# A nanobody against a putative quinol monooxygenase

The target was a putative quinol monooxygenase from Clostridium, possibly represented here by a single domain. The site lay toward its C-terminus, across a helical face and a nearby strand.

Target sequence: MAFIIVAQHELKNDKINDFIHSLKPLIDETRCSHEGCVNYELFQDLENPALITMIEEWKDQDALDKHMQSLLFKKTIAEFGEYLKAPVRINRYQRV

Starting nanobody (VHH) sequence: QVQLVESGGGSVQAGGSLRLSCAASGSTSSLYMAGWFRQAPGKEREGVAALAADDGSTYYADSVKGRFTVSLDNAKNTVYLQMNSLKPEDTALYYCAAFILTRGPGGSSTLTFYWGQGTQVTVSA

Backbone model:
């Protein structure tokens, strides 16, 4: 069953643009090549520029698992320690 | 909770080798990745090496590729960084990091980075 992921990233103020740029290759690969990706978009909070949120839609859990196992995803996550000031909060939703 | 303790830092002449160790304790069953970061004086903290828990794949910064090797000893819950052919530019405070994916109620998750206190590496010309 398809579901929505909302992943919230709180960034160091001087790392916001670096983080966004580091994610562009992953966003492109995910949208074009990761089977079962329905949507994968990055958003900036209008009130807090350091709050960057990824909103994703996946066909099923196997699709998300394969995405998280990909080389580019792991490479991207390996760099997050340079950017984040707080843990990433990740929530799952279904449409009503 | 995860606690990380680094050791193995010290001083060495250029061309020398050091092996850093990072002993992990606590709730490590949800480990996603482990790695090493460094911060030189006046520089920002940068990623050095990382190892993925699921398949053991490794990732290196270009500046250390071919000289540094990251590895994991599961029996000891210890992550290592073997540093060969050291250069003065490698002088930095080296931090171990553990990337833990924790699942909470209602299907929520948190990706948390745990940090060690750091171990100093100094490479003389």
């Amino acid at each position: 069953m398809a579901f929505i992921i909302v992943a919230q990233h709180e960034l160091k103020n001087d790392k916001i643009n670096d983080f966004i740029h580091s994610l562009k290759p992953l966003i492109d690969e995910t949208r074009c090549s990761h089977e079962g990706c329905v949507n994968y978009e990055l958003f900036q909070d209008l009130e807090n520029p350091a709050l960057i949120t990824m909103i994703e839609e996946w066909k099923d859990q196997d699709a998300l698992d394969k995405h998280m196992q990909s080389l580019l995803f792991k490479k991207t996550i390996a760099e997050f320690g340079e950017y984040l000031k707080a843990p990433v909060r990740i929530n799952r939703y279904q449409r009503v | 909770q995860v606690q990380l303790v680094e050791s193995g830092g010290g001083s060495v002449q250029a061309g020398g080798s050091l092996r850093l160790s990072c002993a992990a304790s606590g709730s490590t069953s949800s480990l996603y990745m482990a790695g090493w970061f460094r911060q030189a004086p006046g520089k920002e903290r940068e990623g050095v090496a990382a190892l993925a828990a699921d398949d053991g794949s490794t990732y290196y910064a270009d500046s250390v590729k071919g000289r540094f090797t990251v590895s994991l000893d599961n029996a000891k819950n210890t992550v290592y960084l073997q540093m060969n052919s050291l250069k003065p530019e490698d002088t930095a405070l080296y931090y171990c990091a553990a990337f833990i994916l924790t699942r909470g109620p209602g299907g929520s998750s948190t990706l948390t980075f745990y940090w060690g206190q750091g171990t100093q590496v100094t490479v003389s010309a």

Residues were numbered sequentially along each chain, without an antibody numbering scheme. All structures and shifts in binding were computed, and none was checked by experiment. Each mutant was built on and compared with the best design so far, called the baseline. Every change was made in the nanobody.

## The CDR3 strand and the CDR2 aspartates

The combined effect of F99W and S108Y on predicted binding was neutral. In CDR3, Phe99 had rested on target Ile77 and Ala78; the larger tryptophan kept Ile77 and exchanged Ala78 for Phe80. Ser108 had only grazed the target, whereas tyrosine reached its Phe3 and made a backbone hydrogen bond to its Arg92. These contacts brought no evident net benefit, and the starting design remained the baseline.

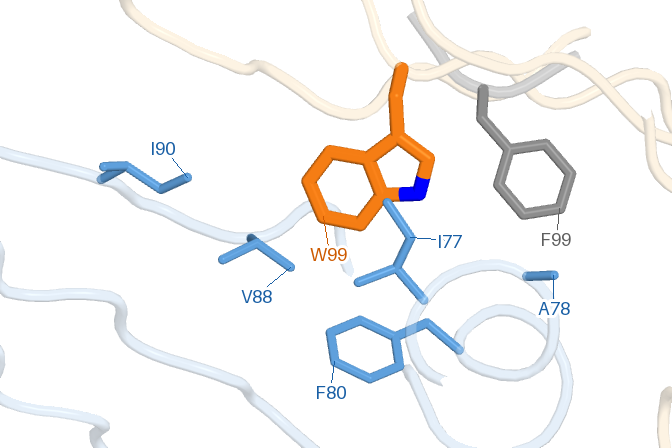
F99W is shown with target Ile77, Ala78, Phe80, Val88 and Ile90, with the old side chain gray, the new one orange and the target's residues blue. In every panel, a dashed line is a polar contact in that particular model; the discussion ignores those that don't recur across predictions.

The predicted affinity of the D54I/S109N mutant came out behind the baseline. Asp54 in CDR2 had formed a salt bridge with target Lys74, while isoleucine offered only nonpolar contact with Lys74 and Leu71. In CDR3, Ser109 had paired backbone to backbone with target Ile90, but the backbone of Asn109 bonded to Gln61 instead. The nanobody shifted, also losing the salt bridge from its Asp55 to Lys74.

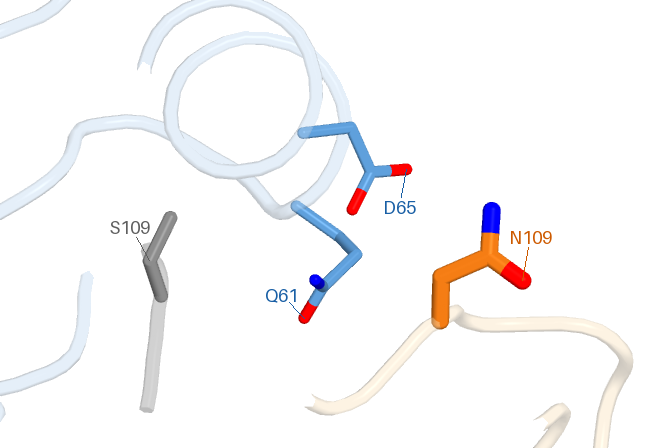
S109N is shown with target Gln61 and Asp65, with the old binder laid onto the new pose.

The D54V/T112N mutant looked like a weaker binder in the model. Valine gave up the Lys74 salt bridge and merely brushed target Gln69, while Asn112 in CDR3 lost threonine's contact with target Pro87. The nanobody moved again, breaking the backbone bonds from its Ser109 and Leu111 to target Ile90 and Val88. Both displaced mutants lacked Asp54, suggesting that its charge helped to position the binder.

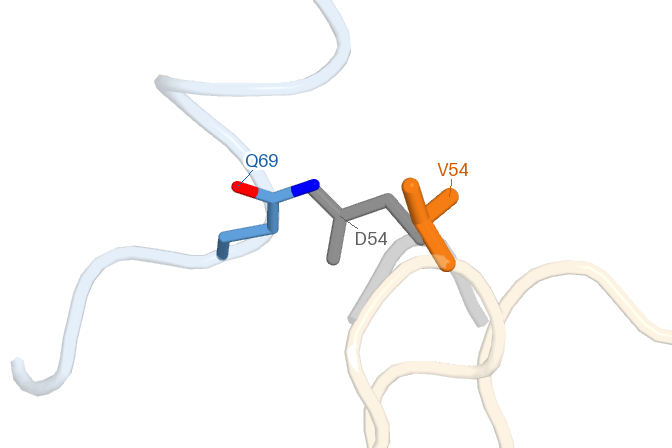
D54V is shown with target Gln69, with the old binder laid onto the new pose.

## CDR3 between helix and strand

With F99Y and S109A, predicted affinity improved greatly. Tyr99 stayed against target Ile77, though without phenylalanine's contact with Ala78. Ala109 preserved the backbone pairing with target Ile90 and also nestled against that residue, plausibly because a methyl group suited the hydrophobic neighbor better than a hydroxyl. Neither change could be credited alone, and both entered the new baseline.

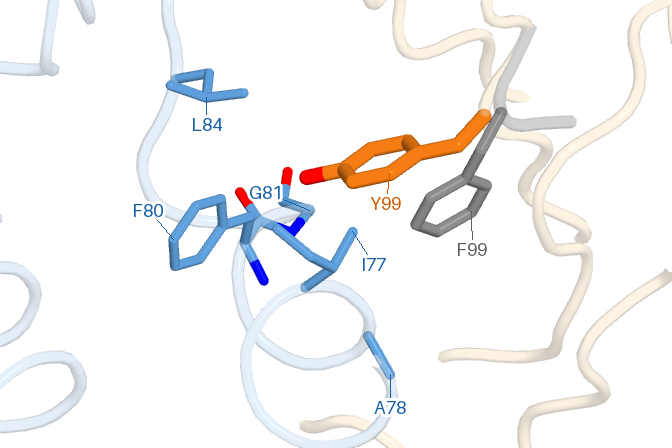
F99Y is shown with target Ile77, Ala78, Phe80, Gly81 and Leu84.

The computed effect of L111N and F113I on binding was strongly detrimental. Asn111 retained leucine's backbone bond and contact with target Val88, but put a polar amide in hydrophobic surroundings, which may have been costly. The smaller residue at 113 touched target Phe80 in place of Gly81. Elsewhere, nanobody Ala109 lost its nonpolar contact with Ile90, and framework Arg45 bonded to the Gly81 backbone while approaching the like-charged target Lys12.

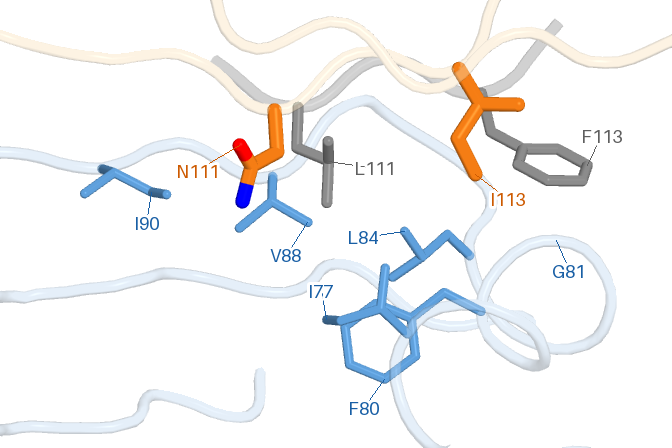
L111N and F113I are shown with target Ile77, Phe80, Gly81, Leu84, Val88 and Ile90.

The Y99V/S108N mutant came out ahead in predicted affinity. Val99 scarcely reached target Ile77, although nanobody Leu111 now leaned against it. Where Ser108 had made only glancing contact, asparagine lay against target Asn91 and hydrogen-bonded to the Arg92 backbone. Its longer polar side chain may have secured this end of the strand, offsetting the lost ring. Both changes were carried forward.

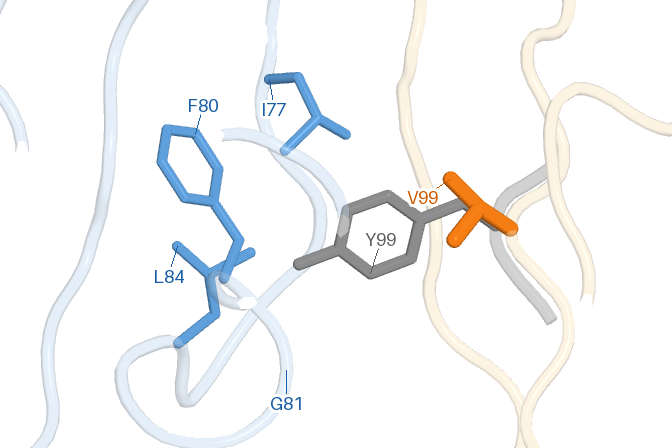
Y99V is shown with target Ile77, Phe80, Gly81 and Leu84.

The D54N/F113M mutant was modelled as a much poorer binder. Asn54 reduced the salt bridge with target Lys74 to a hydrogen bond. Phe113 had covered target Phe80, Gly81 and Leu84, of which the flexible methionine kept only Gly81. A salt bridge between nanobody Arg45 and target Glu82 also disappeared. Weaker charge pairing and thinner hydrophobic contact could both have contributed.

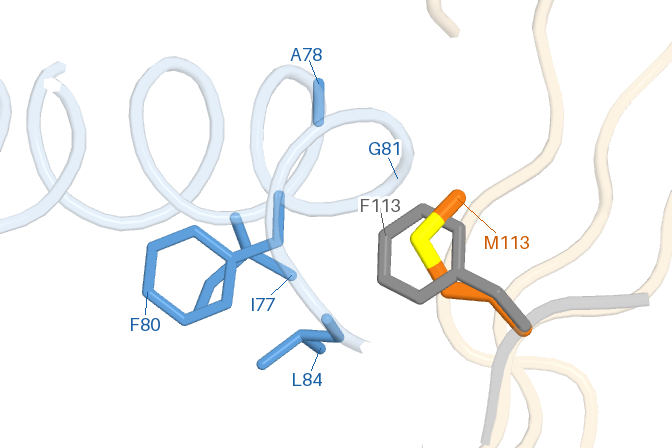
F113M is shown with target Ile77, Ala78, Phe80, Gly81 and Leu84.

With S30N, T110V and F113I, expected affinity rose. Position 30 in CDR1 made no lasting contact before or after, and Val110 only skimmed target Pro87, on which threonine had rested. Ile113 kept Phe80 but released Gly81 and Leu84. In the framework, Phe37 gained contact with target Gly81 and the Gly47 backbone bonded to Glu82, while Arg45 left both Glu82 and the repulsive Lys12.

This framework adjustment may have helped, and all three changes joined the baseline. The result also suggested that L111N had been the main liability when paired with F113I, although the backgrounds differed.

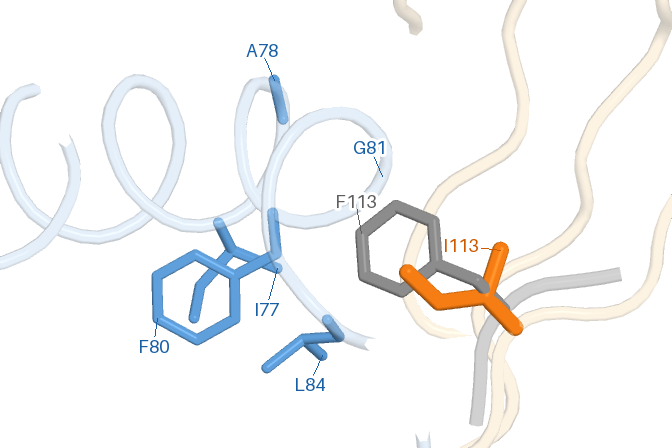
F113I is shown with target Ile77, Ala78, Phe80, Gly81 and Leu84.

The effect of V110W and T112Y on predicted binding was sharply unfavorable. Trp110 reached target Arg89, which valine had hardly touched, and Tyr112 kept threonine's contact with Pro87. However, nanobody Tyr32 lost target Ile77, and Phe37 and Gly47 lost Glu82. Bulky rings along the strand may have disturbed the fit farther away.

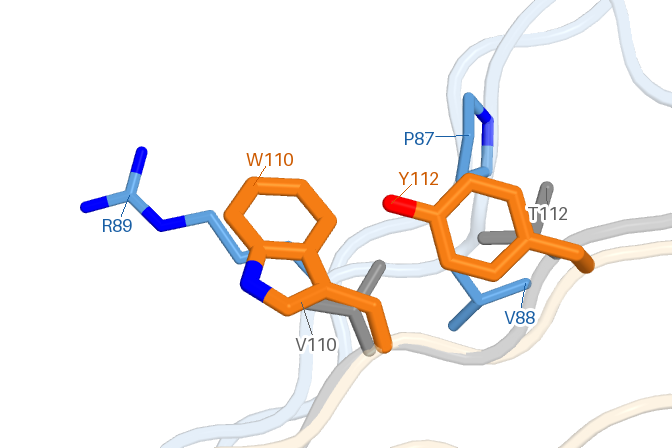
V110W and T112Y are shown with target Pro87, Val88 and Arg89.

## CDR1 and the neighboring loops

The computed affinity of the Y32V/G106A/V110M mutant fell behind the baseline. Tyr32 in CDR1 had hydrogen-bonded to the backbone of target Met68 while lying against Phe73 and Ile77. Valine, short and without a hydroxyl, did neither. In CDR3, Ala106 lost glycine's faint contact with target Arg92, and Met110 settled on Pro87. The missing tyrosine seemed the likeliest cause.

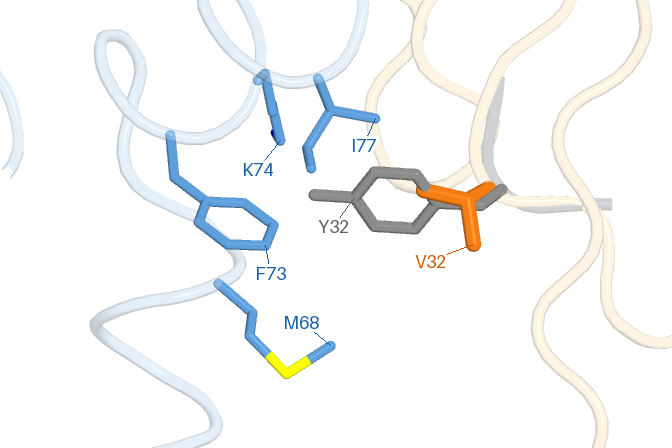
Y32V is shown with target Met68, Phe73, Lys74 and Ile77.

The Y32S/R103D mutant looked like a far weaker binder in the prediction. Serine had a hydroxyl but apparently lacked the reach to replace any of tyrosine's contacts. Arg103 in CDR3 had only brushed target Gln61 and Met68, whereas aspartate formed a salt bridge with Arg92. Even with a new hydrogen bond from nanobody Asn108 to target Asn91, this did not compensate.

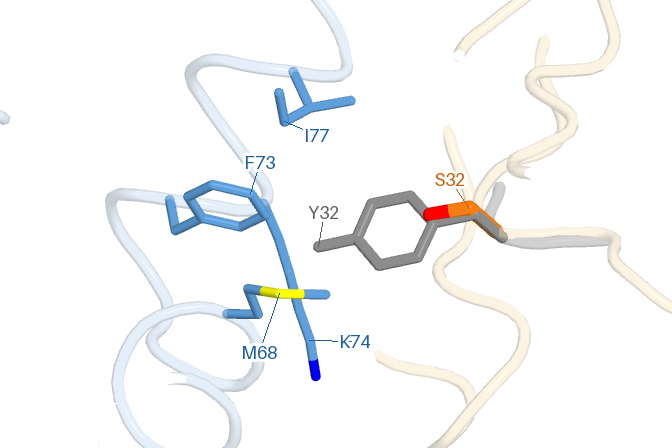
Y32S is shown with target Met68, Phe73, Lys74 and Ile77.

With A52V and G107T, predicted affinity worsened greatly. Ala52 in CDR2 had sat against target Lys74, and Gly107 in CDR3 had lain at the fringe of Ile90 and Arg92. Branched side chains might have crowded these positions or restricted the loop, but the mutant could not be placed reliably on the target, so contacts offered no explanation.

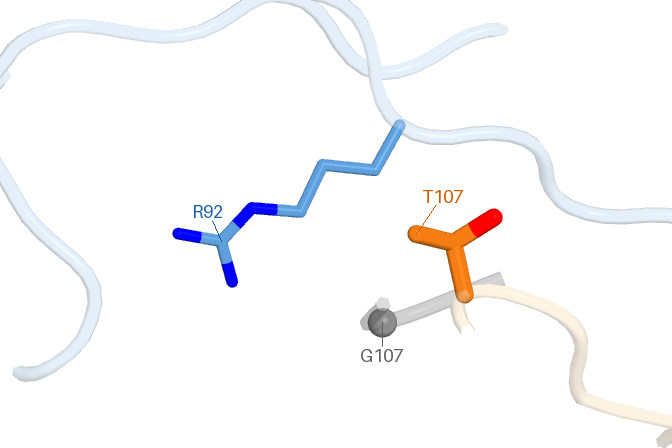
G107T is shown with target Arg92, with the mutant laid onto the earlier design's pose.

The modelled effect of N30R, L31F and N108K on binding was markedly detrimental. The two CDR1 positions remained without stable target contacts. Lys108 lost asparagine's close fit against target Asn91 and its bond to the Arg92 backbone, and a positive charge near that arginine may have been unwelcome. Framework Glu44 also lost a salt bridge with target Lys15.

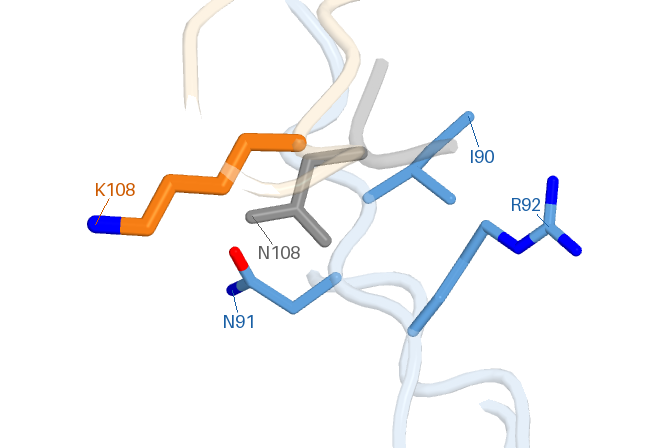
N108K is shown with target Ile90, Asn91 and Arg92.

## The face of the helix

The Y32N/A50L/V110I mutant came out far behind in predicted affinity. Asn32 retained only a trace of tyrosine's contact with target Ile77, and Ile110 stayed as peripheral as valine. Leu50 in CDR2 pressed on target Ala78, which alanine had only grazed. Framework Phe37 moved from target Gly81 and Glu82 to Ala78 and Glu79, so the added bulk may have altered the fit while the tyrosine's support was missing.

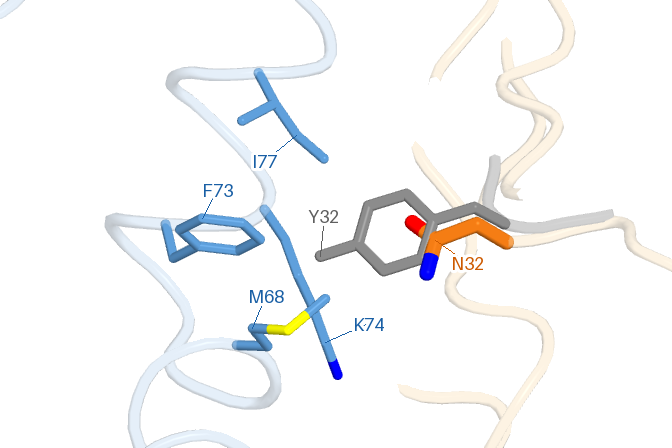
Y32N is shown with target Met68, Phe73, Lys74 and Ile77.

The M33L/V99Y/G104F mutant looked like a better binder in the model. Leu33 in CDR1 kept methionine's contacts with target Ile77 and Ala78 but not Lys74. Unlike valine, the restored Tyr99 lay against both Ile77 and Ala78 and hydrogen-bonded to the Ala78 backbone. Position 104 in CDR3 made no persistent contact as either residue.

The earlier Tyr99 had lacked that hydrogen bond, so its value probably depended on its neighbors. All three changes passed into the baseline.

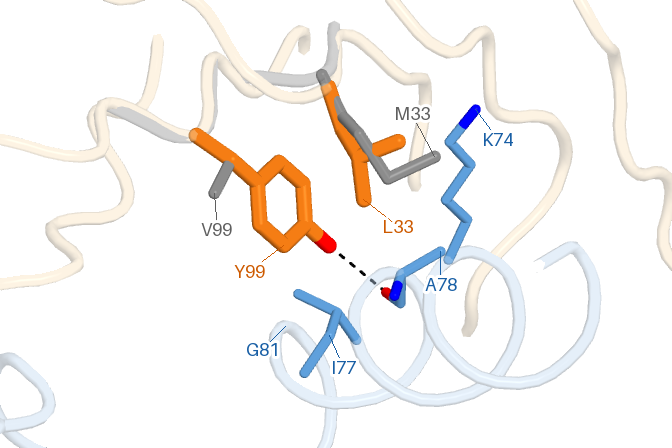
M33L and V99Y are shown with target Lys74, Ile77, Ala78 and Gly81.

With A52V, R103G and L111F, computed affinity dropped steeply. Val52 still touched target Lys74, and Gly103 gave up only arginine's marginal contacts. Phe111 preserved the pairing with target Val88 and additionally reached Ile77. The contacts did not explain the decline, although A52V had now appeared in two much weaker predicted binders, hinting at limited room beside Lys74.

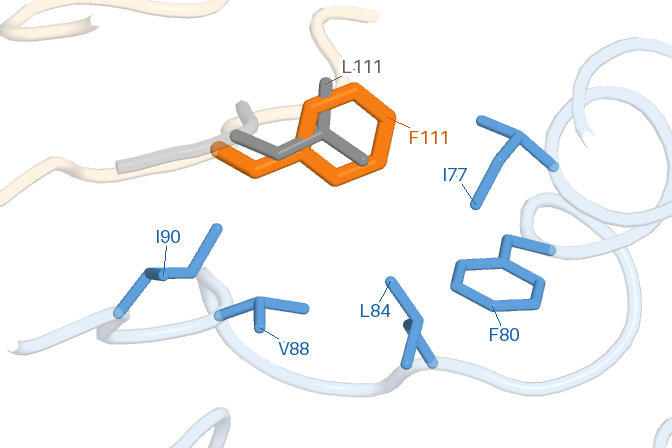
L111F is shown with target Ile77, Phe80, Leu84, Val88 and Ile90.

The effect of Y32S, Y99M and V110Y on expected binding was strongly unfavorable. Ser32 again lost target Met68, Phe73 and Ile77. Met99 kept Ile77 but surrendered both the contact with Ala78 and the bond to its backbone. Tyr110 lay more fully against target Pro87 and Arg89 than valine had, apparently without making up for the tyrosines removed from the helical face.

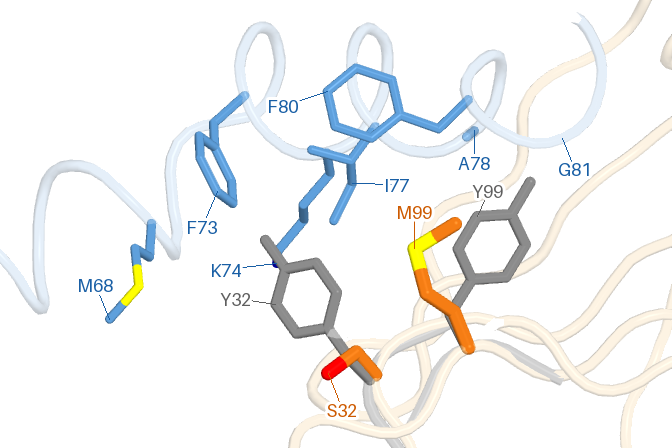
Y99M and Y32S are shown with target Met68, Phe73, Lys74, Ile77, Ala78, Phe80 and Gly81.

The predicted affinity of the Y59W/Y99I/I113L mutant came out behind the baseline. Trp59 in CDR2 covered the same target residues as tyrosine: Leu71, Lys74 and Lys75. Ile99 kept Ile77 but lost Ala78 and the hydrogen bond, a plausible cost. Leu113 added target Gly81 to its Phe80 contact, while framework Phe37 lost Gly81 and Arg45 returned to both the attractive Glu82 and the repulsive Lys12 of the target.

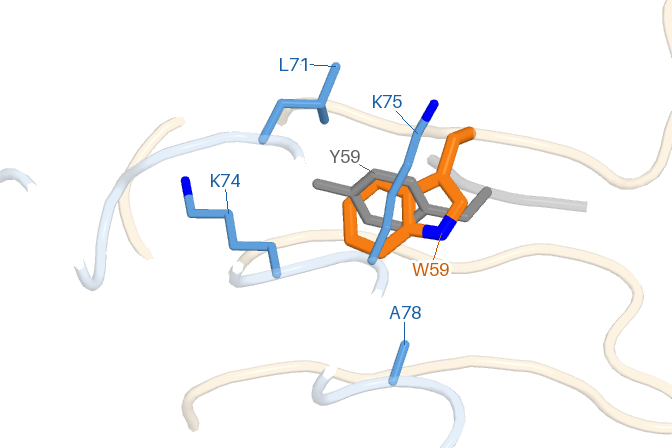
Y59W is shown with target Leu71, Lys74, Lys75 and Ala78.

## The assembled interface

The best design was the baseline established by M33L/V99Y/G104F. It differed from the start by S30N, M33L, F99Y, G104F, S108N, S109A, T110V and F113I, and was predicted to bind far better, with a confidently modelled interface.

Final nanobody sequence: QVQLVESGGGSVQAGGSLRLSCAASGSTSNLYLAGWFRQAPGKEREGVAALAADDGSTYYADSVKGRFTVSLDNAKNTVYLQMNSLKPEDTALYYCAAYILTRFPGGNAVLTIYWGQGTQVTVSA

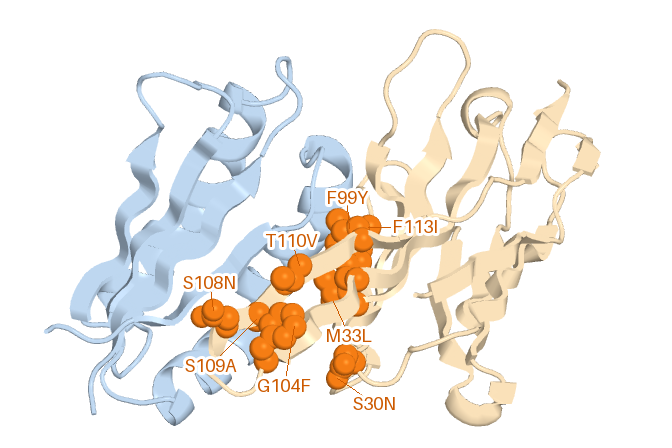
The whole final complex is shown with the target pale blue, the binder pale orange and the side chains that differ from the start as orange spheres.

## What this target asked of a binder

Because changes were always made in groups, preferences at single positions remained inferences. On the helical face, the predictions favored side chains combining a broad nonpolar surface with a hydrogen bond. Nanobody Tyr32 served target Met68, Phe73 and Ile77, and every mutant replacing it fared worse. Tyr99 played a similar role at Ile77 and Ala78 alongside Leu33, although valine had been acceptable in an earlier background. Around target Lys74, the predictions favored the negative charges of Asp54 and Asp55, a small Ala52 and an aromatic Tyr59.

Along the strand, they favored backbone pairing from nanobody Ala109 and Leu111 to target Ile90 and Val88, with nonpolar side chains at both positions and a neutral, polar Asn108 beside target Asn91 and Arg92. Hydrophobic Ile113 covered target Phe80, while framework Phe37, Gly47 and Trp115 held Gly81 and Glu82.

The changes to avoid, on these predictions, were shortening Tyr32, neutralizing Asp54, enlarging Ala52, placing lysine at 108 or a polar residue at 111, and adding bulk at 110. New contacts at the margins generally did not repay the loss of established ones.